Designing an antibody Fv against an iron-containing alcohol dehydrogenase

The target is an iron-containing alcohol dehydrogenase from Desulfosarcina cetonica, possibly just one domain of it. The site consists of helices and a connecting loop, where charged and hydrophobic side chains lie close together.

Target sequence: MAFSNASLGLDHALAHSLGGKLDVAHGLIHPVLLPSVMRFNLPSCVEKMANIGEIIIGRRLSGAEATAREGIARLEAFFADFNISTRLRDIVSDCDVLPKICEMALHDTCLVTNPREADVDAMLDICKACW

Starting antibody: VH: EVQLQESGPGLVQPSQSLSITCTVSGFSLTLYSVHWVRQSPGKGLEWLGVIWAIDEIDYNAAFISRLSISKDNSKSQVFFKMNSLQTNDTAIYFCVRLPYPSSLVAYWGQGTLVTVSA VL: DVLMTQTPLSLPVSLGDQASISCRSSQTLLNSNGNNSLEWYLQKPGQSPKLLIYKASNRASGVPDRFSGSGSGTDFTLKISRVEAADLGVYYCFQDLESSDTFGGGTKLEIK

This is the structural model for those sequences.
């Protein structure tokens, strides 16, 4: 699973904050966050996400957004096929820590490279989407 | 275990509609697309359409005027409806999970024979 | 809509012969990633179709190396270097370049 780090700054920012606060291995965090972060970033990098989607599903659909979104679903299926958890609740026992995690992520230097601006509310929505 | 199973009427009269339900197990319809294919002695395999994980639908252009595909993700069911059947629509109808780059196995339903006869 | 023309429709052979099957598409199947979106399937009597070749030339898992796919763009070939009884059946090429897919008309590989 090789993606441009510049397209996934938010994924790294959240993963750093979760790993630091909860002492959880990054390998367990990325499969949970990546599909939702990609969906969040999609409006700001549709063509790049469509290129990634095409690699994942092996074809282009009728539009770039459809290609990207189908690709994200396929990526999530790939994790599920290998019994890799994609639910944040499986690695975070108390959802009340999430606002603090998102505030920590807001100050992570990896966030600067993310193609779409994200505030704490957007980060909480991402966490909720993969809970 | 990935499985797909078609359920349909068997015999249809000309000009009537065909409805087939594909029930899937071992995978989620929110994560995988399902394709419809039929097979007849005269035409071999014909791809009819697909419903994507994202709920978008694409049809074979020759069938788009009379074919409708839909699904219920929570019931793990995909629905196929084709109107205005004629005798040359007699075929075995399959729902199929076709290969992806990351999963190179095709999964075919058992198929349901549909005979169109007066 | 991509048309797929497959020849021959019937290919009688003796066991041990080389067999060659042609598939031509109405437009290029080369995608933006440099891969040809062309597959070959074999359907043996009474069975569902099985994937043999993907991306025009890559053998699927468990497929013997006497099967080889070649070609690019609009012209594709499947070759079987030494036909065995287990190879008899109907071969289909299949394109999945974009959102709609197409099977070729099929080639029945049968004993003379």
């Amino acid at each position: 699973m090789a993606f441009s780090n510049a397209s996934l700054g938010l994924d790294h920012a959240l993963a750093h904050s979760l790993g630091g606060k909860l002492d959880v291995a990054h390998g367990l965090i990325h499969p949970v966050l990546l599909p939702s972060v990609m969906r969040f970033n999609l409006p700001s990098c549709v063509e790049k996400m469509a290129n990634i989607g095409e690699i994942i599903i092996g074809r282009r659909l009728s539009g770039a957004e459809a290609t990207a979104r189908e690709g994200i679903a396929r990526l999530e299926a790939f994790f599920a096929d290998f019994n890799i958890s994609t639910r944040l609740r499986d690695i975070v026992s108390d959802c009340d820590v999430l606002p603090k995690i998102c505030e920590m992520a807001l100050h992570d230097t990896c966030l600067v490279t993310n193609p779409r601006e994200a505030d704490v509310d957007a980060m909480l929505d991402i966490c909720k989407a993969c809970w | 275990e990935v499985q797909l199973q078609e359920s349909g009427p068997g015999l249809v009269q000309p000009s009537q509609s065909l409805s087939i339900t594909c029930t899937v197990s071992g995978f989620s319809l929110t994560l995988y697309s399902v394709h419809w294919v039929r097979q007849s002695p005269g035409k071999g395999l014909e791809w009819l359409g697909v419903i994507w994980a994202i709920d978008e639908i694409d049809y074979n252009a020759a069938f788009i005027s009379r074919l409708s595909i839909s699904k219920d993700n929570s019931k793990s069911q995909v629905f196929f409806k084709m109107n205005s059947l004629q005798t040359n629509d007699t075929a075995i109808y399959f729902c199929v999970r076709l290969p992806y780059p990351s999963s190179l196995v095709a999964y075919w339903g058992q198929g349901t024979l549909v005979t169109v006869s007066a | 809509d991509v048309l797929m023309t497959q020849t021959p429709l019937s290919l009688p052979v003796s066991l041990g012969d080389q067999a060659s099957i042609s598939c031509r598409s109405s437009q290029t199947l080369l995608n933006s990633n440099g891969n040809n979106s062309l597959e070959w399937y074999l359907q043996k009597p009474g069975q569902s179709p099985k994937l043999l070749i993907y991306k025009a030339s890559n053998r699927a898992s468990g497929v013997p190396d006497r099967f080889s796919g070649s070609g690019s763009g609009t012209d594709f070939t499947l070759k079987i270097s030494r036909v065995e009884a287990a190879d008899l059946g109907v071969y289909y090429c299949f394109q999945d370049l974009e959102s709609s897919d197409t099977f070729g008309g099929g080639t029945k590989l049968e004993i003379k």

Binder residues are marked HC for the heavy chain or LC for the light chain, and unmarked residues belong to the target. Numbering runs sequentially along each chain. Every structure and every shift in binding here comes from computation, not from measurement.

At the start, the HC loops reach the target's helical residues around E70 and R74, while CDR-L3 meets the target loop at R59 and L61. Each trial modifies the baseline, meaning the best design so far.

What happens when HC L31K, LC N33D and LC D96N are made together? Predicted binding is weaker, and the starting design remains the baseline. In CDR-H1, the lysine rests against E76 and A77 just as the leucine did. In CDR-L1, however, an asparagine that only grazed E54 and I55 becomes a negative charge beside E54, and in CDR-L3, LC D96N gives up a salt bridge and packing with R59. Either LC charge change could explain the loss.

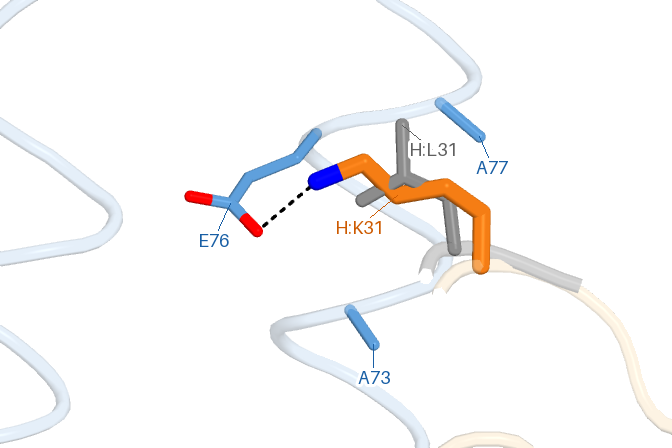
HC L31K is shown with target A73, E76 and A77, the old side chain in gray, the new one in orange and the target residues in blue. In every panel, a dashed line is a polar contact in that particular model; the description keeps to bonds found in a majority of the models.

Does shortening an acidic side chain in CDR-H2, with HC E56D, make a difference? Predicted binding is essentially unchanged, so the baseline stays. The glutamate only brushes S62 and A66, and the aspartate brushes A66 alone. With the charge preserved and so little contact, there is probably little to lose.

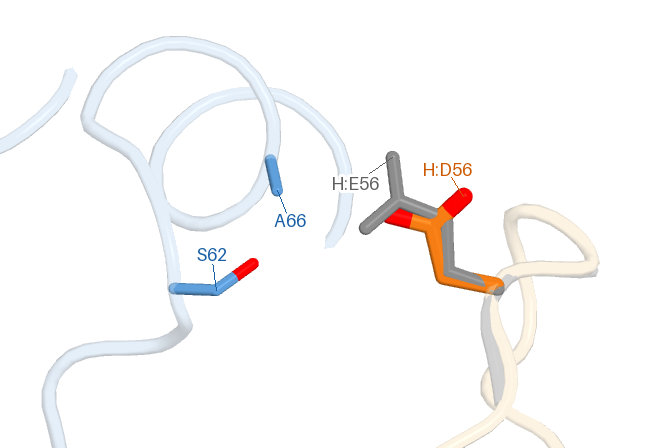
HC E56D is shown with target S62 and A66.

How does the combination of HC L31S, HC A53S and LC S99A fare? It is predicted to strengthen binding, and all three replacements enter the baseline. HC S53 in CDR-H2 keeps its backbone hydrogen bond to E70 and adds one through its hydroxyl, a natural partner for a carboxylate. LC A99 in CDR-L3 still sits against L61 and now pairs backbone to backbone with R60. HC S31 trades the leucine's packing on E76 and A77 for light contact with R74 and A77.

Elsewhere, HC E56 gains a salt bridge to R69, and hydrogen bonds form from HC D58 to S62 and from LC N31 to E54, while LC D96 lets go of R59 and HC Y32 leaves A77. The new polar contacts plausibly outweigh the losses, but no single replacement can take the credit.

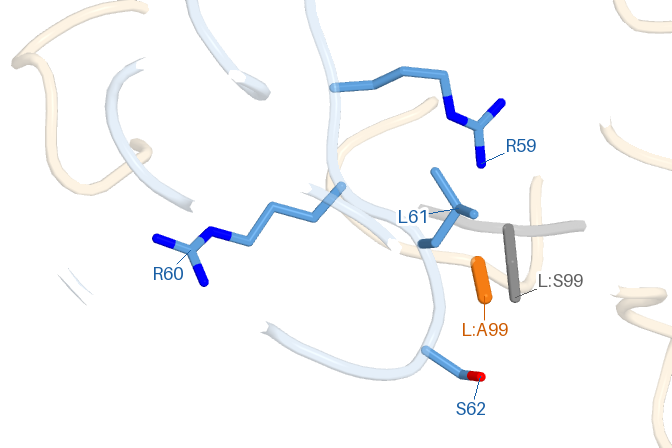
LC S99A is shown with target R59, R60, L61 and S62.

What if three HC aromatics change at once, through HC Y32R, HC W52Y and HC Y100T? The design is far less likely to bind, by the model, and is set aside. In the baseline, HC Y32 hydrogen-bonds to R74 and D81, HC W52 lies against R59, L61 and E70, and HC Y100 covers I57 and R74. The variant cannot be placed reliably on the target, so its contacts are unknown. Reduced aromatic surface and a positive charge near R74 are possible causes.

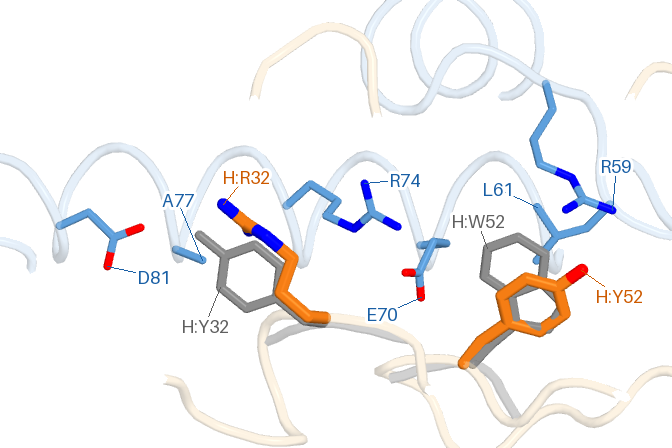
HC W52Y and HC Y32R are shown with target R59, L61, E70, R74, A77 and D81.

What comes of exchanging an acid for an aromatic in CDR-L3, with LC D101Y? This replacement is computed to be favorable and joins the baseline. The aspartate formed a salt bridge with R59, whereas the tyrosine lies against that arginine and hydrogen-bonds to the backbone of R60. HC L98 and the backbone of HC P99 also engage R59, and HC D58 settles against S62, although LC S32 loses its hydrogen bond to E54. Arginine offers a broad surface as well as a charge, and enclosing it appears to be worth more than this particular ion pair.

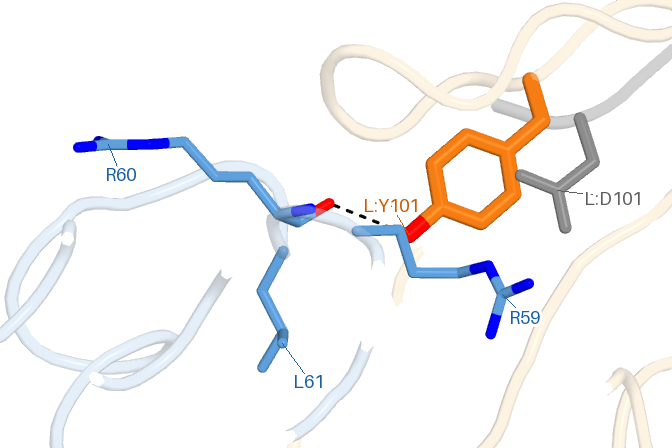
LC D101Y is shown with target R59, R60 and L61.

Where do HC Y32R, HC E56Y and LC L97S lead? Predicted binding is about the same, and the baseline is kept. The antibody, though, now docks differently. HC R32 pairs with D121 where the tyrosine held R74. HC Y56 exchanges the R69 salt bridge for a patch including S36, R39, E76 and C130, and LC residue 97 skims C95 instead of R60. Because the pose has moved, this trial says little about how these replacements suit the original site.

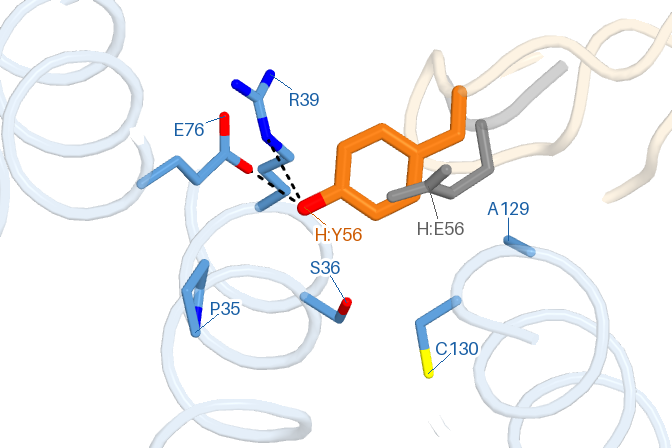
HC E56Y is shown with target P35, S36, R39, E76, A129 and C130, with the old binder overlaid on the new pose.

How does CDR-L1 respond to LC N33Y? The change is computed to be roughly neutral and is not adopted. In the baseline, the asparagine hydrogen-bonds to E54 and the backbone of N51, and rests on N51 and I55. The tyrosine drops those bonds and lies against E54 and I55, while LC S32 takes over from LC N31 in bonding to E54. The ring's packing may offset the lost polar contacts.

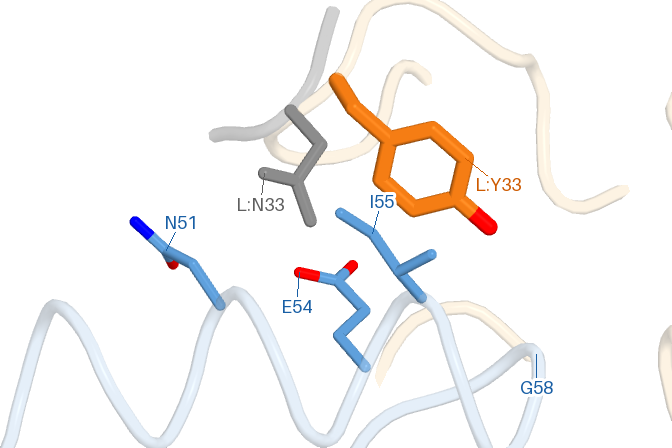
LC N33Y is shown with target N51, E54, I55 and G58.

What should we expect from HC D58P, HC S102F and LC N33V? Predicted binding is much weaker, and the baseline holds. Proline cannot reproduce the hydrogen bonds from HC D58 in CDR-H2 to the side chain and backbone of S62. LC V33 keeps the packing on N51 and I55 but loses the asparagine's hydrogen bonds. HC residue 102 in CDR-H3 stays marginal, grazing I56 rather than F78. Losing polar anchors on both chains is a plausible cause, even though HC E56 picks up a bond to S62.

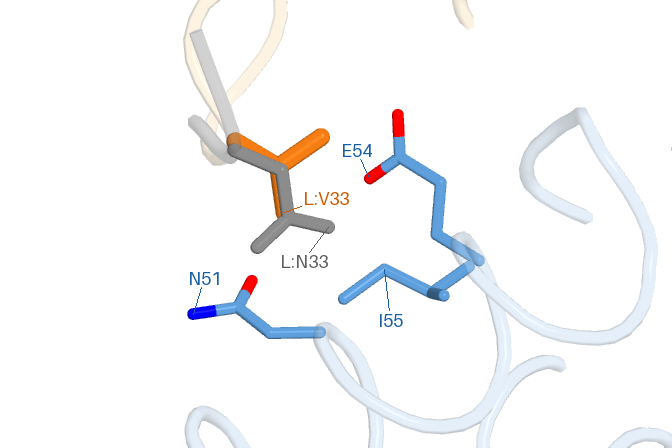
LC N33V is shown with target N51, E54 and I55.

And what of LC N33D combined with LC D96L and LC A99G? The set is computed to be strongly unfavorable and is dropped. LC D33 again puts a negative charge next to E54. LC L96 still touches R59 but cannot form the salt bridge that LC D96 has regained in the baseline, and the bridge from LC E39 to R59 disappears too. LC G99 keeps the backbone bond to R60 but has no methyl group to set against L61 and S62. Poorer charge matching and thinner packing may both contribute.

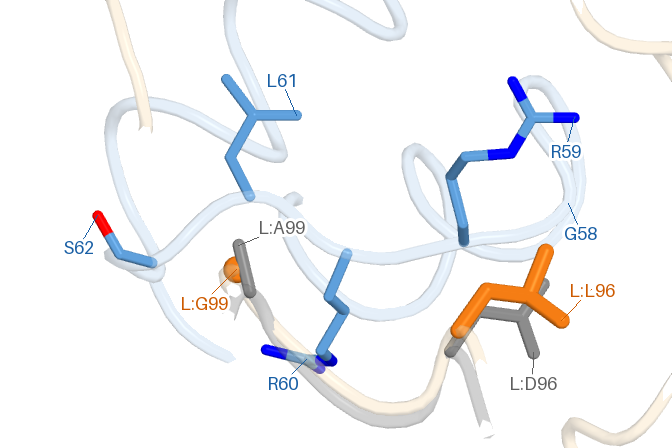
LC A99G and LC D96L are shown with target G58, R59, R60, L61 and S62.

Do HC E56Y, LC L97N and LC E98D shift the balance? By the model, this design is about as likely to bind as the baseline, which stays. HC Y56 gives up the R69 salt bridge for packing on L61 and A66 and a hydrogen bond to S62. In CDR-L3, LC N97 remains at the fringe of R60, LC D98 loses the glutamate's close contact with R60 and S62, and LC A99 releases R60 and L61. The tyrosine's gains may balance a looser CDR-L3.

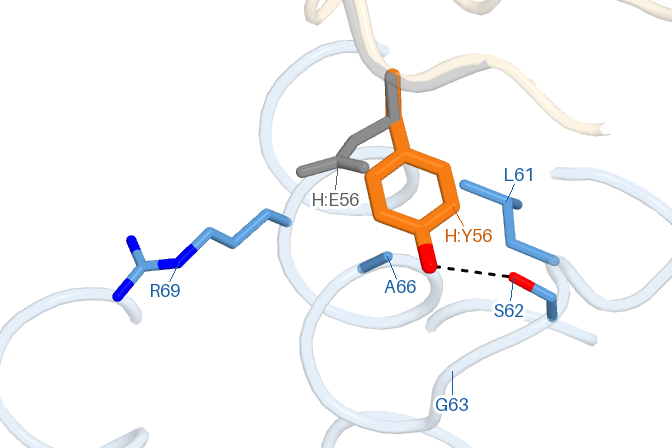
HC E56Y is shown with target L61, S62, G63, A66 and R69.

What follows from HC P99L, LC N31G and LC A99V? They are predicted to weaken binding greatly, and none is kept. HC L99 in CDR-H3 retains the backbone bond to R59, though without proline's rigidity. LC G31 loses the hydrogen bond to E54, and nearby LC N33 loosens its hold on N51 and I55. The branched LC V99 still meets L61 and S62 but no longer pairs with the R60 backbone, and the LC E39 salt bridge to R59 is lost. The damage seems to be spread across the LC contacts.

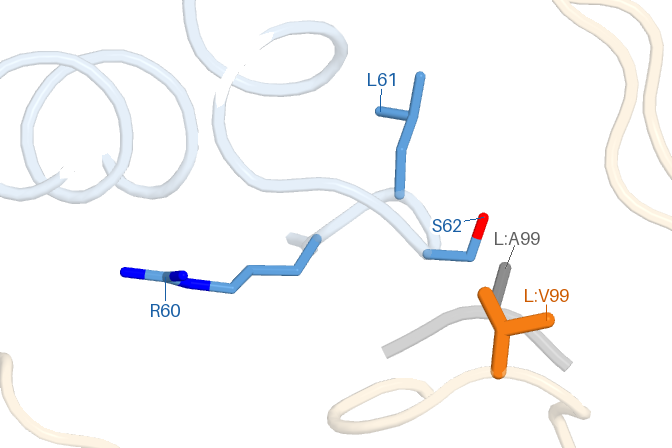
LC A99V is shown with target R60, L61 and S62.

Does a larger hydrophobic residue in CDR-H3, through HC L98F, change anything? Predicted binding hardly moves, and the leucine stays. The leucine lies against R59, whereas the phenylalanine makes only glancing contact, which suggests that this particular packing contributes little.

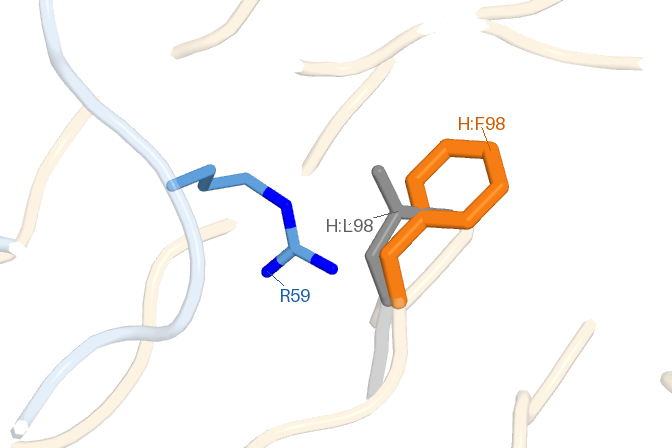
HC L98F is shown with target R59.

What does LC S32H do in CDR-L1? It is computed to make no clear difference, so the serine remains. The serine's hydrogen bond to N51 gives way to a backbone bond to E54 and packing against R60, apparently an even exchange.

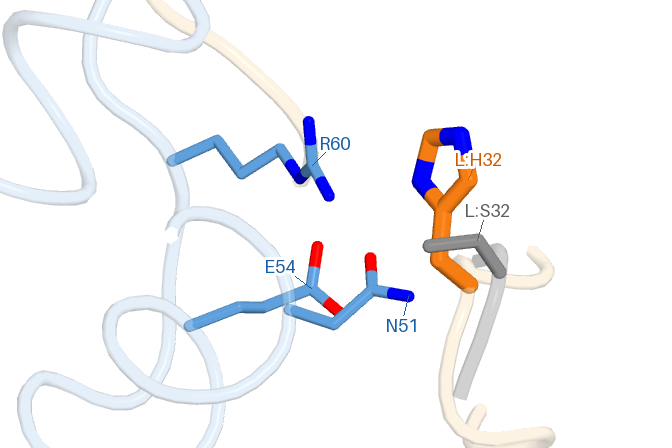
LC S32H is shown with target N51, E54 and R60.

How do HC S53T, HC Y100M and HC P101S work together? Predicted binding is similar, and the baseline is unchanged. Threonine preserves the serine's hydrogen bonds to E70 and adds packing there. In CDR-H3, methionine keeps contact with R74 but loses I57, while HC S101 swaps proline's packing on I56, I57 and G58 for hydrogen bonds to the backbone of I55, I57 and G58. HC Y32 also loses its bond to R74. The gains and losses seem to cancel.

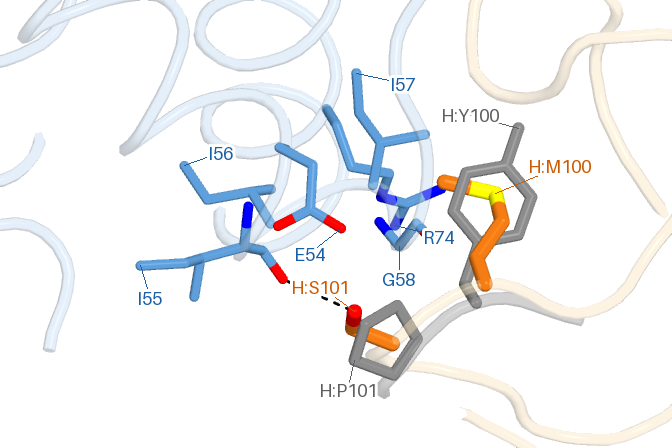
HC P101S and HC Y100M are shown with target E54, I55, I56, I57, G58 and R74.

The best design overall carries HC L31S, HC A53S, LC S99A and LC D101Y. Its predicted binding is far stronger than that of the starting antibody, with moderate confidence in the modelled interface.

Final antibody: VH: EVQLQESGPGLVQPSQSLSITCTVSGFSLTSYSVHWVRQSPGKGLEWLGVIWSIDEIDYNAAFISRLSISKDNSKSQVFFKMNSLQTNDTAIYFCVRLPYPSSLVAYWGQGTLVTVSA VL: DVLMTQTPLSLPVSLGDQASISCRSSQTLLNSNGNNSLEWYLQKPGQSPKLLIYKASNRASGVPDRFSGSGSGTDFTLKISRVEAADLGVYYCFQDLEASYTFGGGTKLEIK

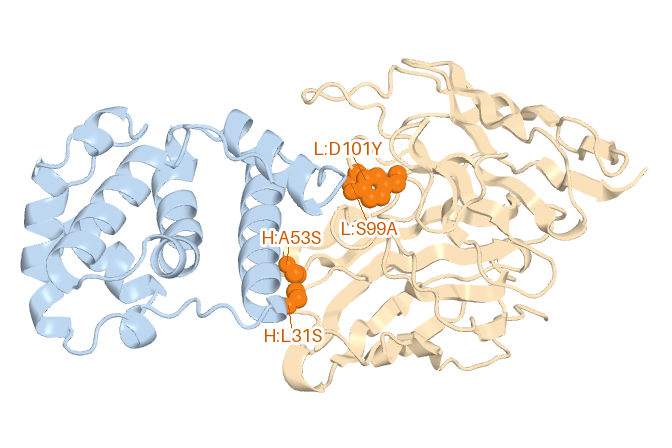
The whole final complex is shown with the target in pale blue, the binder in pale orange and the side chains that differ from the start as orange spheres.

So what does this target want from a binder? The predictions favor surrounding R59 with aromatics at HC W52 and LC Y101 and acids at LC E39 and LC D96, with the tyrosine the only gain traced to a single replacement. They favor a small alanine at LC 99 against the loop from R60 to S62, a hydrogen-bonding partner for S62 at HC 58, a small hydroxyl residue at HC 53 for E70, and bulky uncharged side chains at HC 32 and HC 100 against R74. Near E54, they favor neutral residues capable of hydrogen bonding at LC 31 and LC 33, while HC 56, HC 98 and LC 32 allow some variety.

The predictions argue against an acid at LC 33, removing the charge at LC 96, glycine or valine at LC 99, proline at HC 58, and replacing the HC aromatics together. Each of these warnings comes from a combined trial, so the individual costs remain uncertain.